Designing a nanobody against a thioesterase superfamily protein

Target, a thioesterase superfamily protein or one domain of it: MDNGICEAVVKHDKKYDGIYESFHGGLLMTVADSISAFALLTLAGAEAKITTTDMNIRFLAACRTDVRAVARVIKHGRTLAPVAVDLYDMNNVHVAVAQVNYIILKPFNG

Starting nanobody, numbered sequentially along its chain: DVQLVESGGGLVQPGGSLRLSCAASESIAGIPNLAWYRQGPGEQRELVAVIVGDIIEAYADSVKGRFTISRDNAKNMVYLLMSNLRPEDTAVYYCNRFSPEPWGQGTQVTVSS

This is the structural model for those sequences.
Amino acid sequence: MDNGICEAVVKHDKKYDGIYESFHGGLLMTVADSISAFALLTLAGAEAKITTTDMNIRFLAACRTDVRAVARVIKHGRTLAPVAVDLYDMNNVHVAVAQVNYIILKPFNG
Amino acid sequence: DVQLVESGGGLVQPGGSLRLSCAASESIAGIPNLAWYRQGPGEQRELVAVIVGDIIEAYADSVKGRFTISRDNAKNMVYLLMSNLRPEDTAVYYCNRFSPEPWGQGTQVTVSS
């Protein structure tokens, strides 16, 4: 994670699967919210206070492997920061796309 | 409420390894986000590694592939395994939970030939 980008591999744990035995969609949404926050902190400062205002996710394919998540800050505004997230399975299938929007409450280095 | 105490720092040569420990005063099983930070001389504190539950690990690009964060909920411990250490890794290392909590004293890591 650096320069408004965070990439991580997220473990698939079958005990948390959804009803069709794939990576739970709500957990993929939680992954997107986490990874996007870490991406934003690389720009806003490690001690910045940020909070999610809203997010959306689109599920593109079922996922039955670990996930590679890539978050990129779209814009580091003074107060508002949208972050894009792409989720891939281990076969590089694009399984979800999300946007997570943040408010920056107290920027570091202010 | 939860106090986090860092230890395991020291003087090590470049290419060496260290394992930092972070002992919690209370159970960490209910604390989803745990992190290691570091602060070099005259620098701002930076985020080094994050663990979320047992499924997400994220790393600063400068340490990716060399450092590993882990947690042991049974022992109330967070660890940072550092390998292939470089002089630029010299810093005070801090453990925290992504909250406006007081910082601990940290543990000094010095990488020098």

All structures and outcomes here come from computation, not from binding measurements.

Trial 1. What happens when the binder's CDR2 takes I56H, E57L and A58M? Prediction: Binding weakens greatly. Binder I56 originally rests against target V10 and V31, while positions 57 and 58 only graze the target. The variant cannot be placed reliably, so its contacts are unknown. A polar histidine may suit those valines poorly, but no change is tested alone.

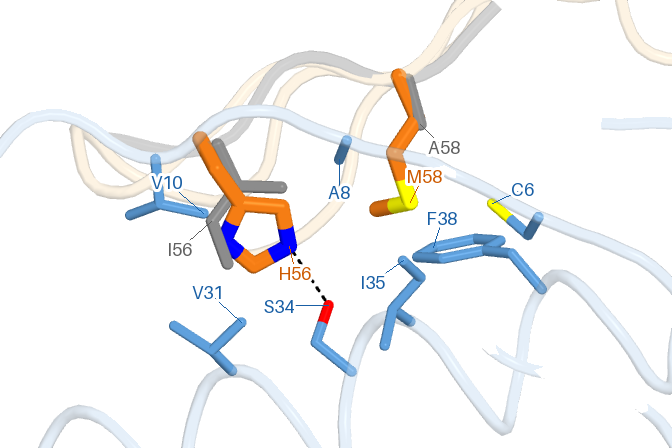
A58M and I56H near target V10, V31 and F38, with old side chains gray, new ones orange and target residues blue. The close-ups each come from a single predicted structure, whose polar contacts are dashed; the discussion ignores those that don't recur across predictions.

Trial 2. How does the binder fare with Y59F in CDR2 and F98Y in CDR3? Prediction: The pair weakens binding. Position 59 keeps its backbone hydrogen bond to target M1, but Y98 loses the packing that F98 has on target F38 and L41. The added hydroxyl is plausibly unwelcome on this nonpolar patch.

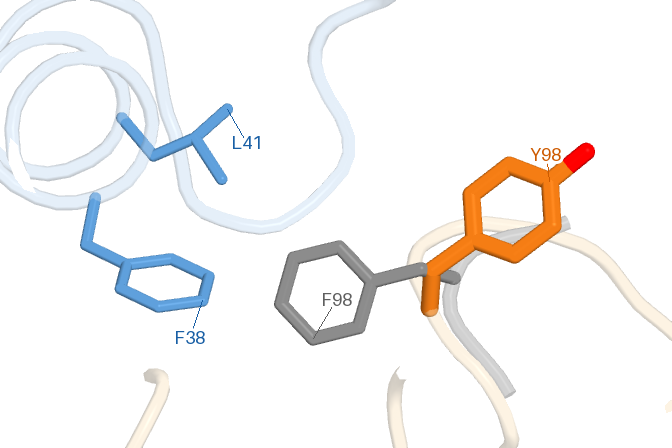
F98Y beside target F38 and L41.

Trial 3. What do I56M and E57T do in CDR2? Prediction: They strengthen binding and are carried forward. M56 lies against target A8 and V10, whereas isoleucine meets V10 and V31. T57, like the glutamate it replaces, only brushes target A8, and binder K64 loses a hydrogen bond to the backbone of target E7. Methionine's flexible reach may help, as may removing a charge.

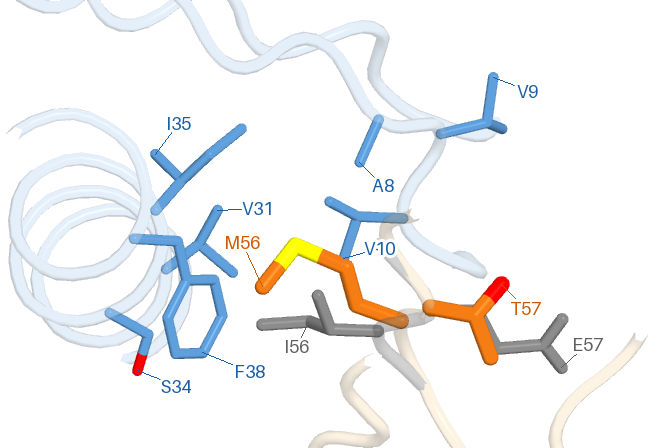
I56M and E57T near target A8, V10 and V31.

Trial 4. What follows from N33R in CDR1, A58I in CDR2 and E101G in CDR3? Prediction: Binding strengthens, making this the best design so far. R33 hydrogen-bonds to target S34 and I58 packs against target I35 and F38, where their predecessors make only glancing contact. Position 101 stays clear of the target. Binder L47 moves from target M1 onto F38 and L41, and binder D54 gains a salt bridge to target K15, though the Y59 backbone bond is lost. Fuller coverage of the nonpolar helix surface probably contributes.

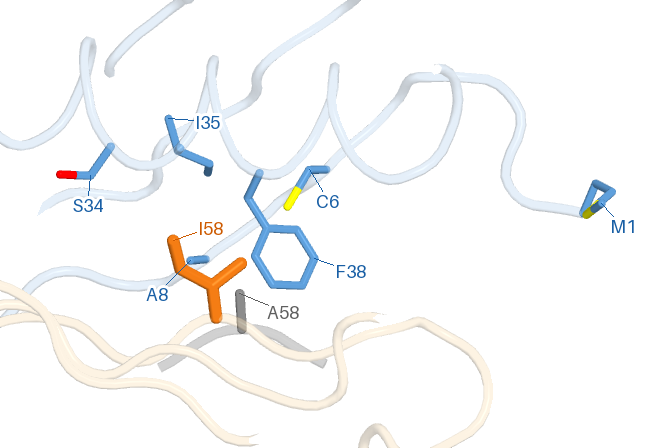
A58I near target I35 and F38.

Trial 5. How do R33K, D54W and F98L affect the interface? Prediction: Binding becomes much weaker. K33 loses the hydrogen bond to target S34. W54 still leans on target Y16 but lacks the aspartate's hydrogen bond to it and salt bridge to K15. L98 keeps target F38 and L41 but misses A37, and binder I55 loses its backbone bond to target K11. The lost polar bonds likely outweigh any relief from removing a negative charge near target D13.

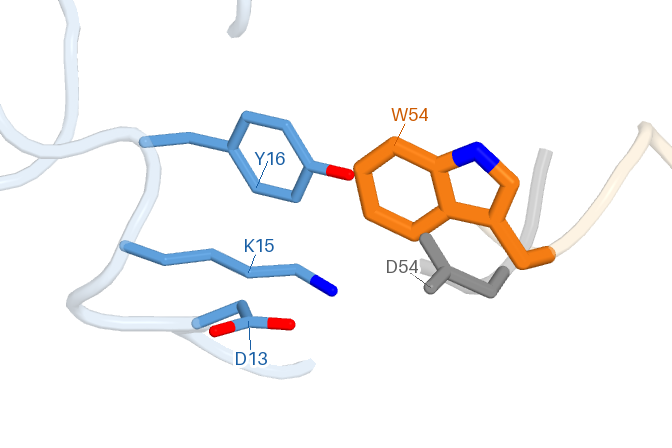
D54W beside target D13, K15 and Y16.

Trial 6. What comes of P32I in CDR1 and G53L in CDR2? Prediction: The changes strengthen binding, and both join the best design so far. Neither old residue holds a steady contact. I32 now skims target T30, L53 skims target Y16 and L27, and binder R33 settles against target S34. Such light contacts explain little; replacing proline and glycine may also alter the loops' shape.

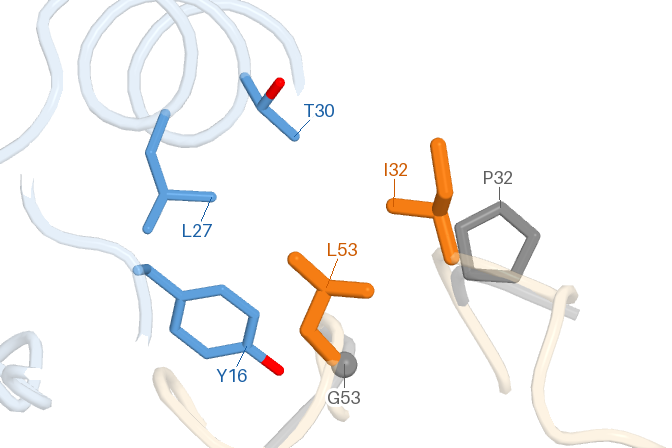
G53L and P32I near target Y16, L27 and T30.

Trial 7. Where do V52I and L53S in CDR2 lead? Prediction: Binding is weaker than in the best design so far. I52 meets target S34 just as valine does, but the small, polar S53 no longer reaches target L27, and binder R33 stops packing on S34. Lost nonpolar bulk at 53 is a possible cause, as is crowding at 52.

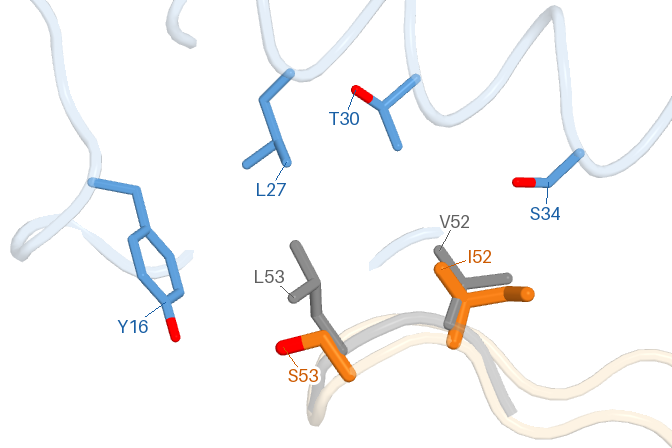
V52I and L53S near target Y16, L27 and S34.

Trial 8. What is the effect of I58V with P100E in CDR3? Prediction: They weaken binding. The shorter V58 keeps target F38 but trades I35 for M1 and C6, while binder L47 slips off F38 and L41. P100 rests against target E47, but E100 finds no steady partner, perhaps because the two glutamates repel.

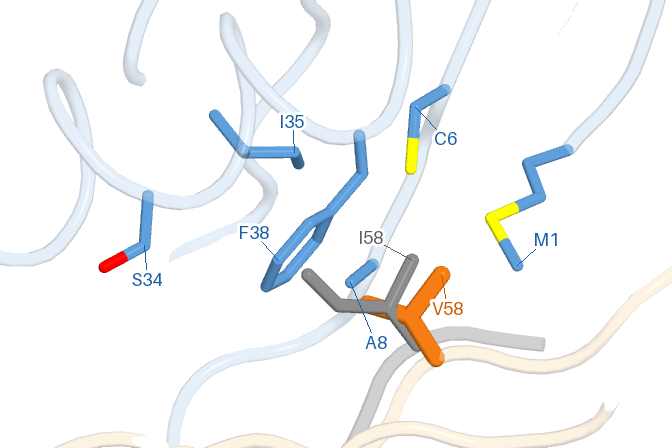
I58V near target M1, C6, I35 and F38.

Trial 9. How does the design respond to M56Y and F98I? Prediction: Binding weakens sharply, and no dependable bound structure emerges. The changes disturb M56 on target A8, V10 and V31, and F98 on target A37, F38 and L41. A rigid ring may be too bulky at 56, or a branched chain may cover less surface at 98.

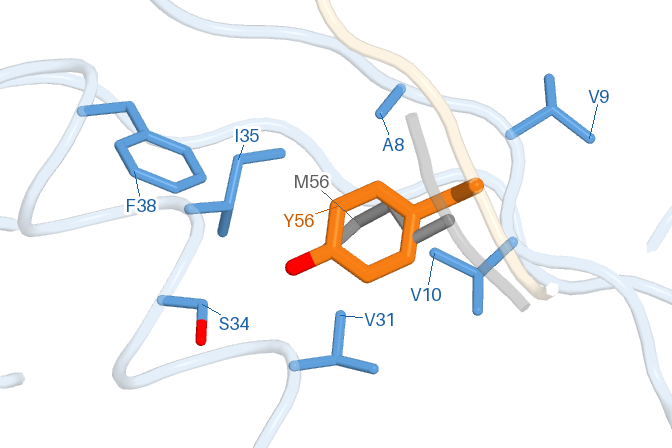
M56Y near target A8, V10 and V31.

Trial 10. What about R33K together with V50L and Y59S in CDR2? Prediction: Binding is essentially unchanged, so the best design so far stays. K33 still packs on target S34, exchanging the hydrogen bond for a salt bridge to target D33. L50 lies on target F38 as valine does, and position 59 only grazes it either way. One polar bond seems able to stand in for the other.

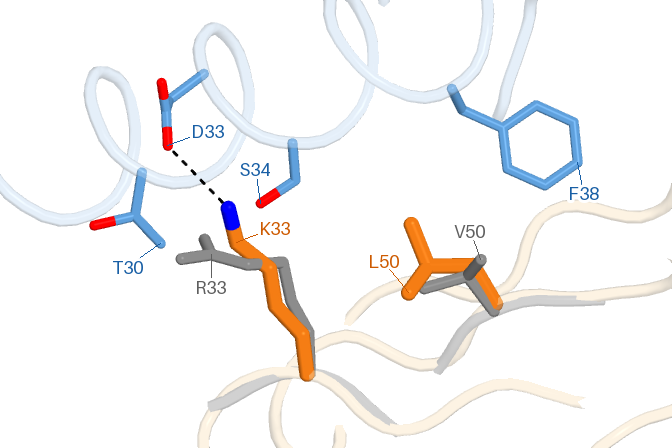
R33K and V50L near target D33, S34 and F38.

Trial 11. What do V50I and T57S bring to CDR2? Prediction: Binding stays about the same, and neither change is kept. I50 maintains the contact with target F38, and S57 remains at the fringe of target A8. Binder R33 and F98 lose packing on target S34 and F38 respectively, at no evident cost. Position 50 appears to accept several aliphatic side chains.

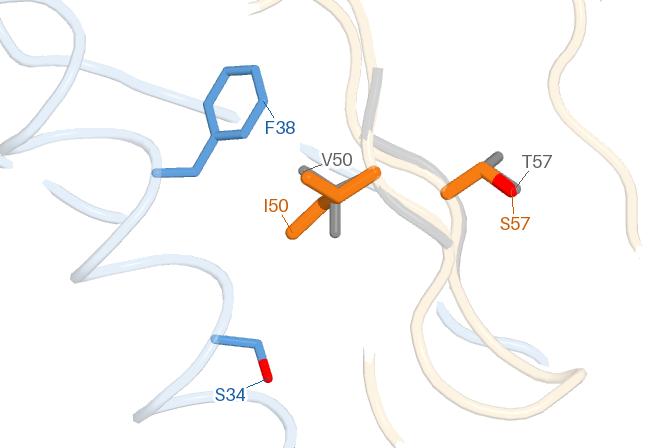
V50I and T57S, shown with target S34 and F38.

Trial 12. How do I58N and F98L play out? Prediction: This pair weakens binding. N58 leaves target I35 and F38 to pack on C6 and hydrogen-bond to the E7 backbone. L98 again misses target A37, and binder L47 leaves target F38 and L41. The new hydrogen bond apparently cannot repay the lost nonpolar contact.

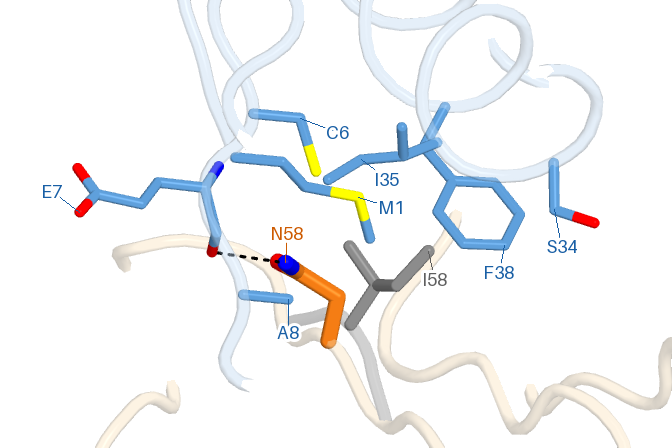
I58N near target C6, E7, I35 and F38.

Trial 13. What results from R33Y and P100H? Prediction: Binding drops steeply. Y33 keeps the hydrogen bond to target S34 and adds packing on F38, but H100 loses proline's contact with target E47. Binder R45 also stops packing on E47, and binder F98 leaves target A37. Either the missing charge at 33 or a disturbed CDR3 could be responsible.

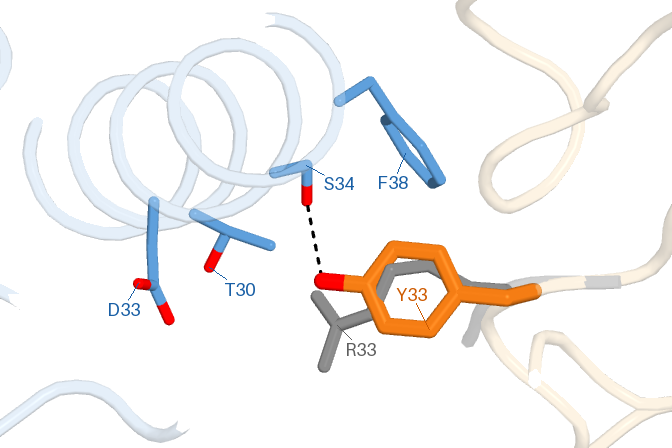
R33Y near target D33, S34 and F38.

Trial 14. What happens with R33K, I55V and T57I? Prediction: Together they weaken binding. K33 again pairs with target D33. V55 preserves isoleucine's contacts with target V10, Y16 and L27 and its backbone bond to K11, while I57 only skims target A8 and V9. The contacts do not explain the decline, though valine may fill its site less fully.

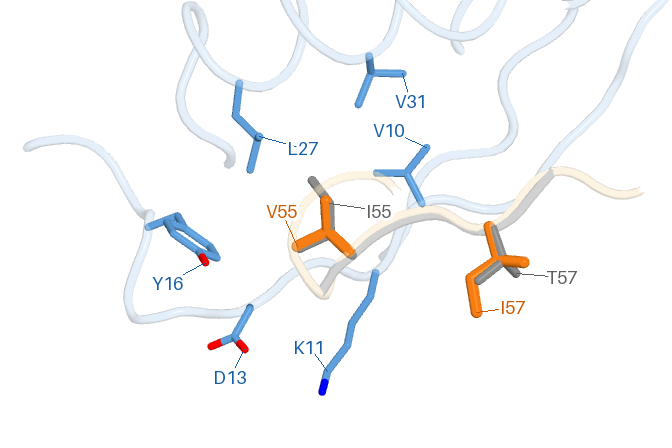
I55V and T57I near target V10, K11, Y16 and L27.

Trial 15. How does the binder do with R33L and P100T? Prediction: Binding is far weaker. L33 cannot hydrogen-bond through its side chain and shifts from target S34 to F38, while T100 loses target E47. Binder Y37 and L47 also lose target A46 and L41 respectively. As in trial 13, the charge at 33 and the proline at 100 go together, so their effects cannot be separated.

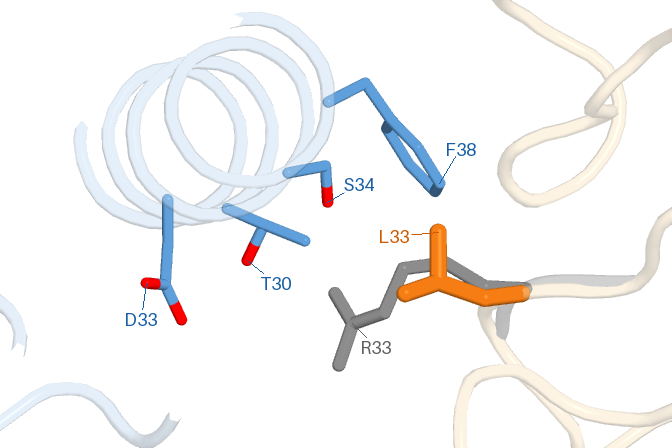
R33L near target D33, S34 and F38.

Trial 16. What do V52T, I55E and M56I do to CDR2? Prediction: They greatly weaken binding. T52 loosens its contact with target S34, and I56 meets target V10, T30 and V31 but not A8. E55 loses isoleucine's packing on target V10, Y16 and L27, along with the backbone bond to K11. A charge in this largely nonpolar site is the likeliest cause.

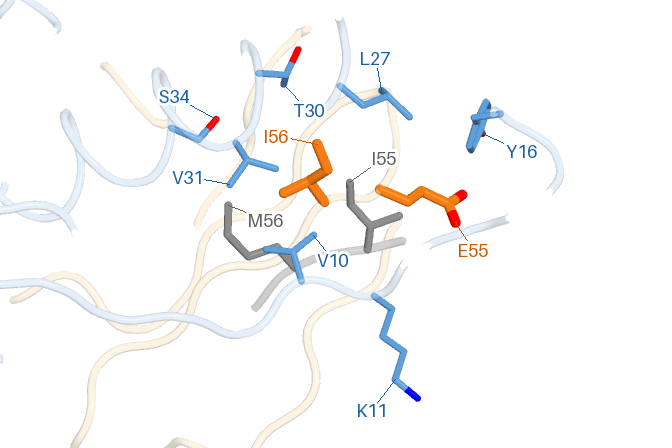
M56I and I55E near target V10, Y16, L27 and V31.

Trial 17. What is the outcome of R33N and M56V? Prediction: Binding weakens by a wide margin. N33 still hydrogen-bonds to target S34 but packs on F38 instead, and V56 holds target V10 and V31 without reaching A8. Binder I58 loses target F38, and binder P100 loses target E47. Long side chains seem to matter at one or both changed positions.

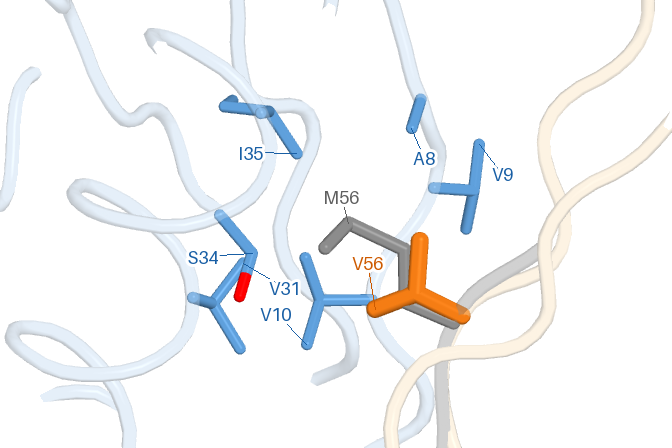
M56V near target A8, V10 and V31.

Trial 18. How do M56N and P100V compare with the best design so far? Prediction: They weaken binding. The polar N56 keeps target V10 but gives up A8 and V31. V100 packs on target E47 as proline does, although binder W103 loses its hydrogen bond to that glutamate. Thinner nonpolar contact at 56 is a reasonable explanation, but a CDR3 effect remains possible.

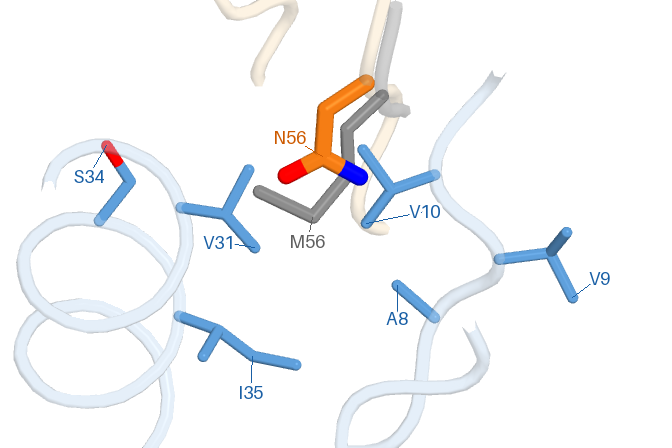
M56N near target A8, V10 and V31.

The best design overall comes from trial 6 and carries P32I, N33R, G53L, I56M, E57T, A58I and E101G. Its interface is modelled with confidence, and it is predicted to bind much more strongly than the starting nanobody.

Final sequence: DVQLVESGGGLVQPGGSLRLSCAASESIAGIIRLAWYRQGPGEQRELVAVIVLDIMTIYADSVKGRFTISRDNAKNMVYLLMSNLRPEDTAVYYCNRFSPGPWGQGTQVTVSS

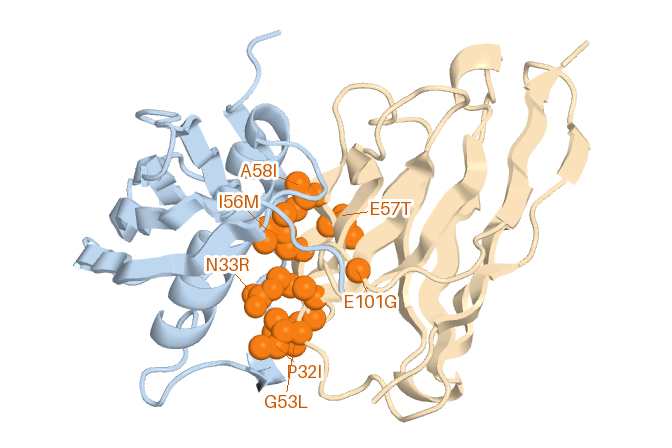
The final complex, with the target pale blue, the binder pale orange and side chains that differ from the start as orange spheres.

What does this target want from a binder? The predictions favor broad nonpolar coverage: binder I55 on target V10, Y16 and L27, the flexible M56 on target A8, V10 and V31, and binder L47, V50, I58 and F98 around target F38. I32 and L53 appear to help at the edge. Polar contacts frame this core, with a long, positive side chain at binder 33 near target D33 and S34, and binder D54 beside target K15 and Y16. Binder R45, P100 and W103 gather around target E47.

Conservative changes at binder 50 look tolerable. The predictions argue against polar or charged side chains at 55, 56 and 58, rings or short branched chains at 56, an uncharged residue at 33, and replacing D54, F98 or P100. Since every trial combines changes, these preferences remain inferences.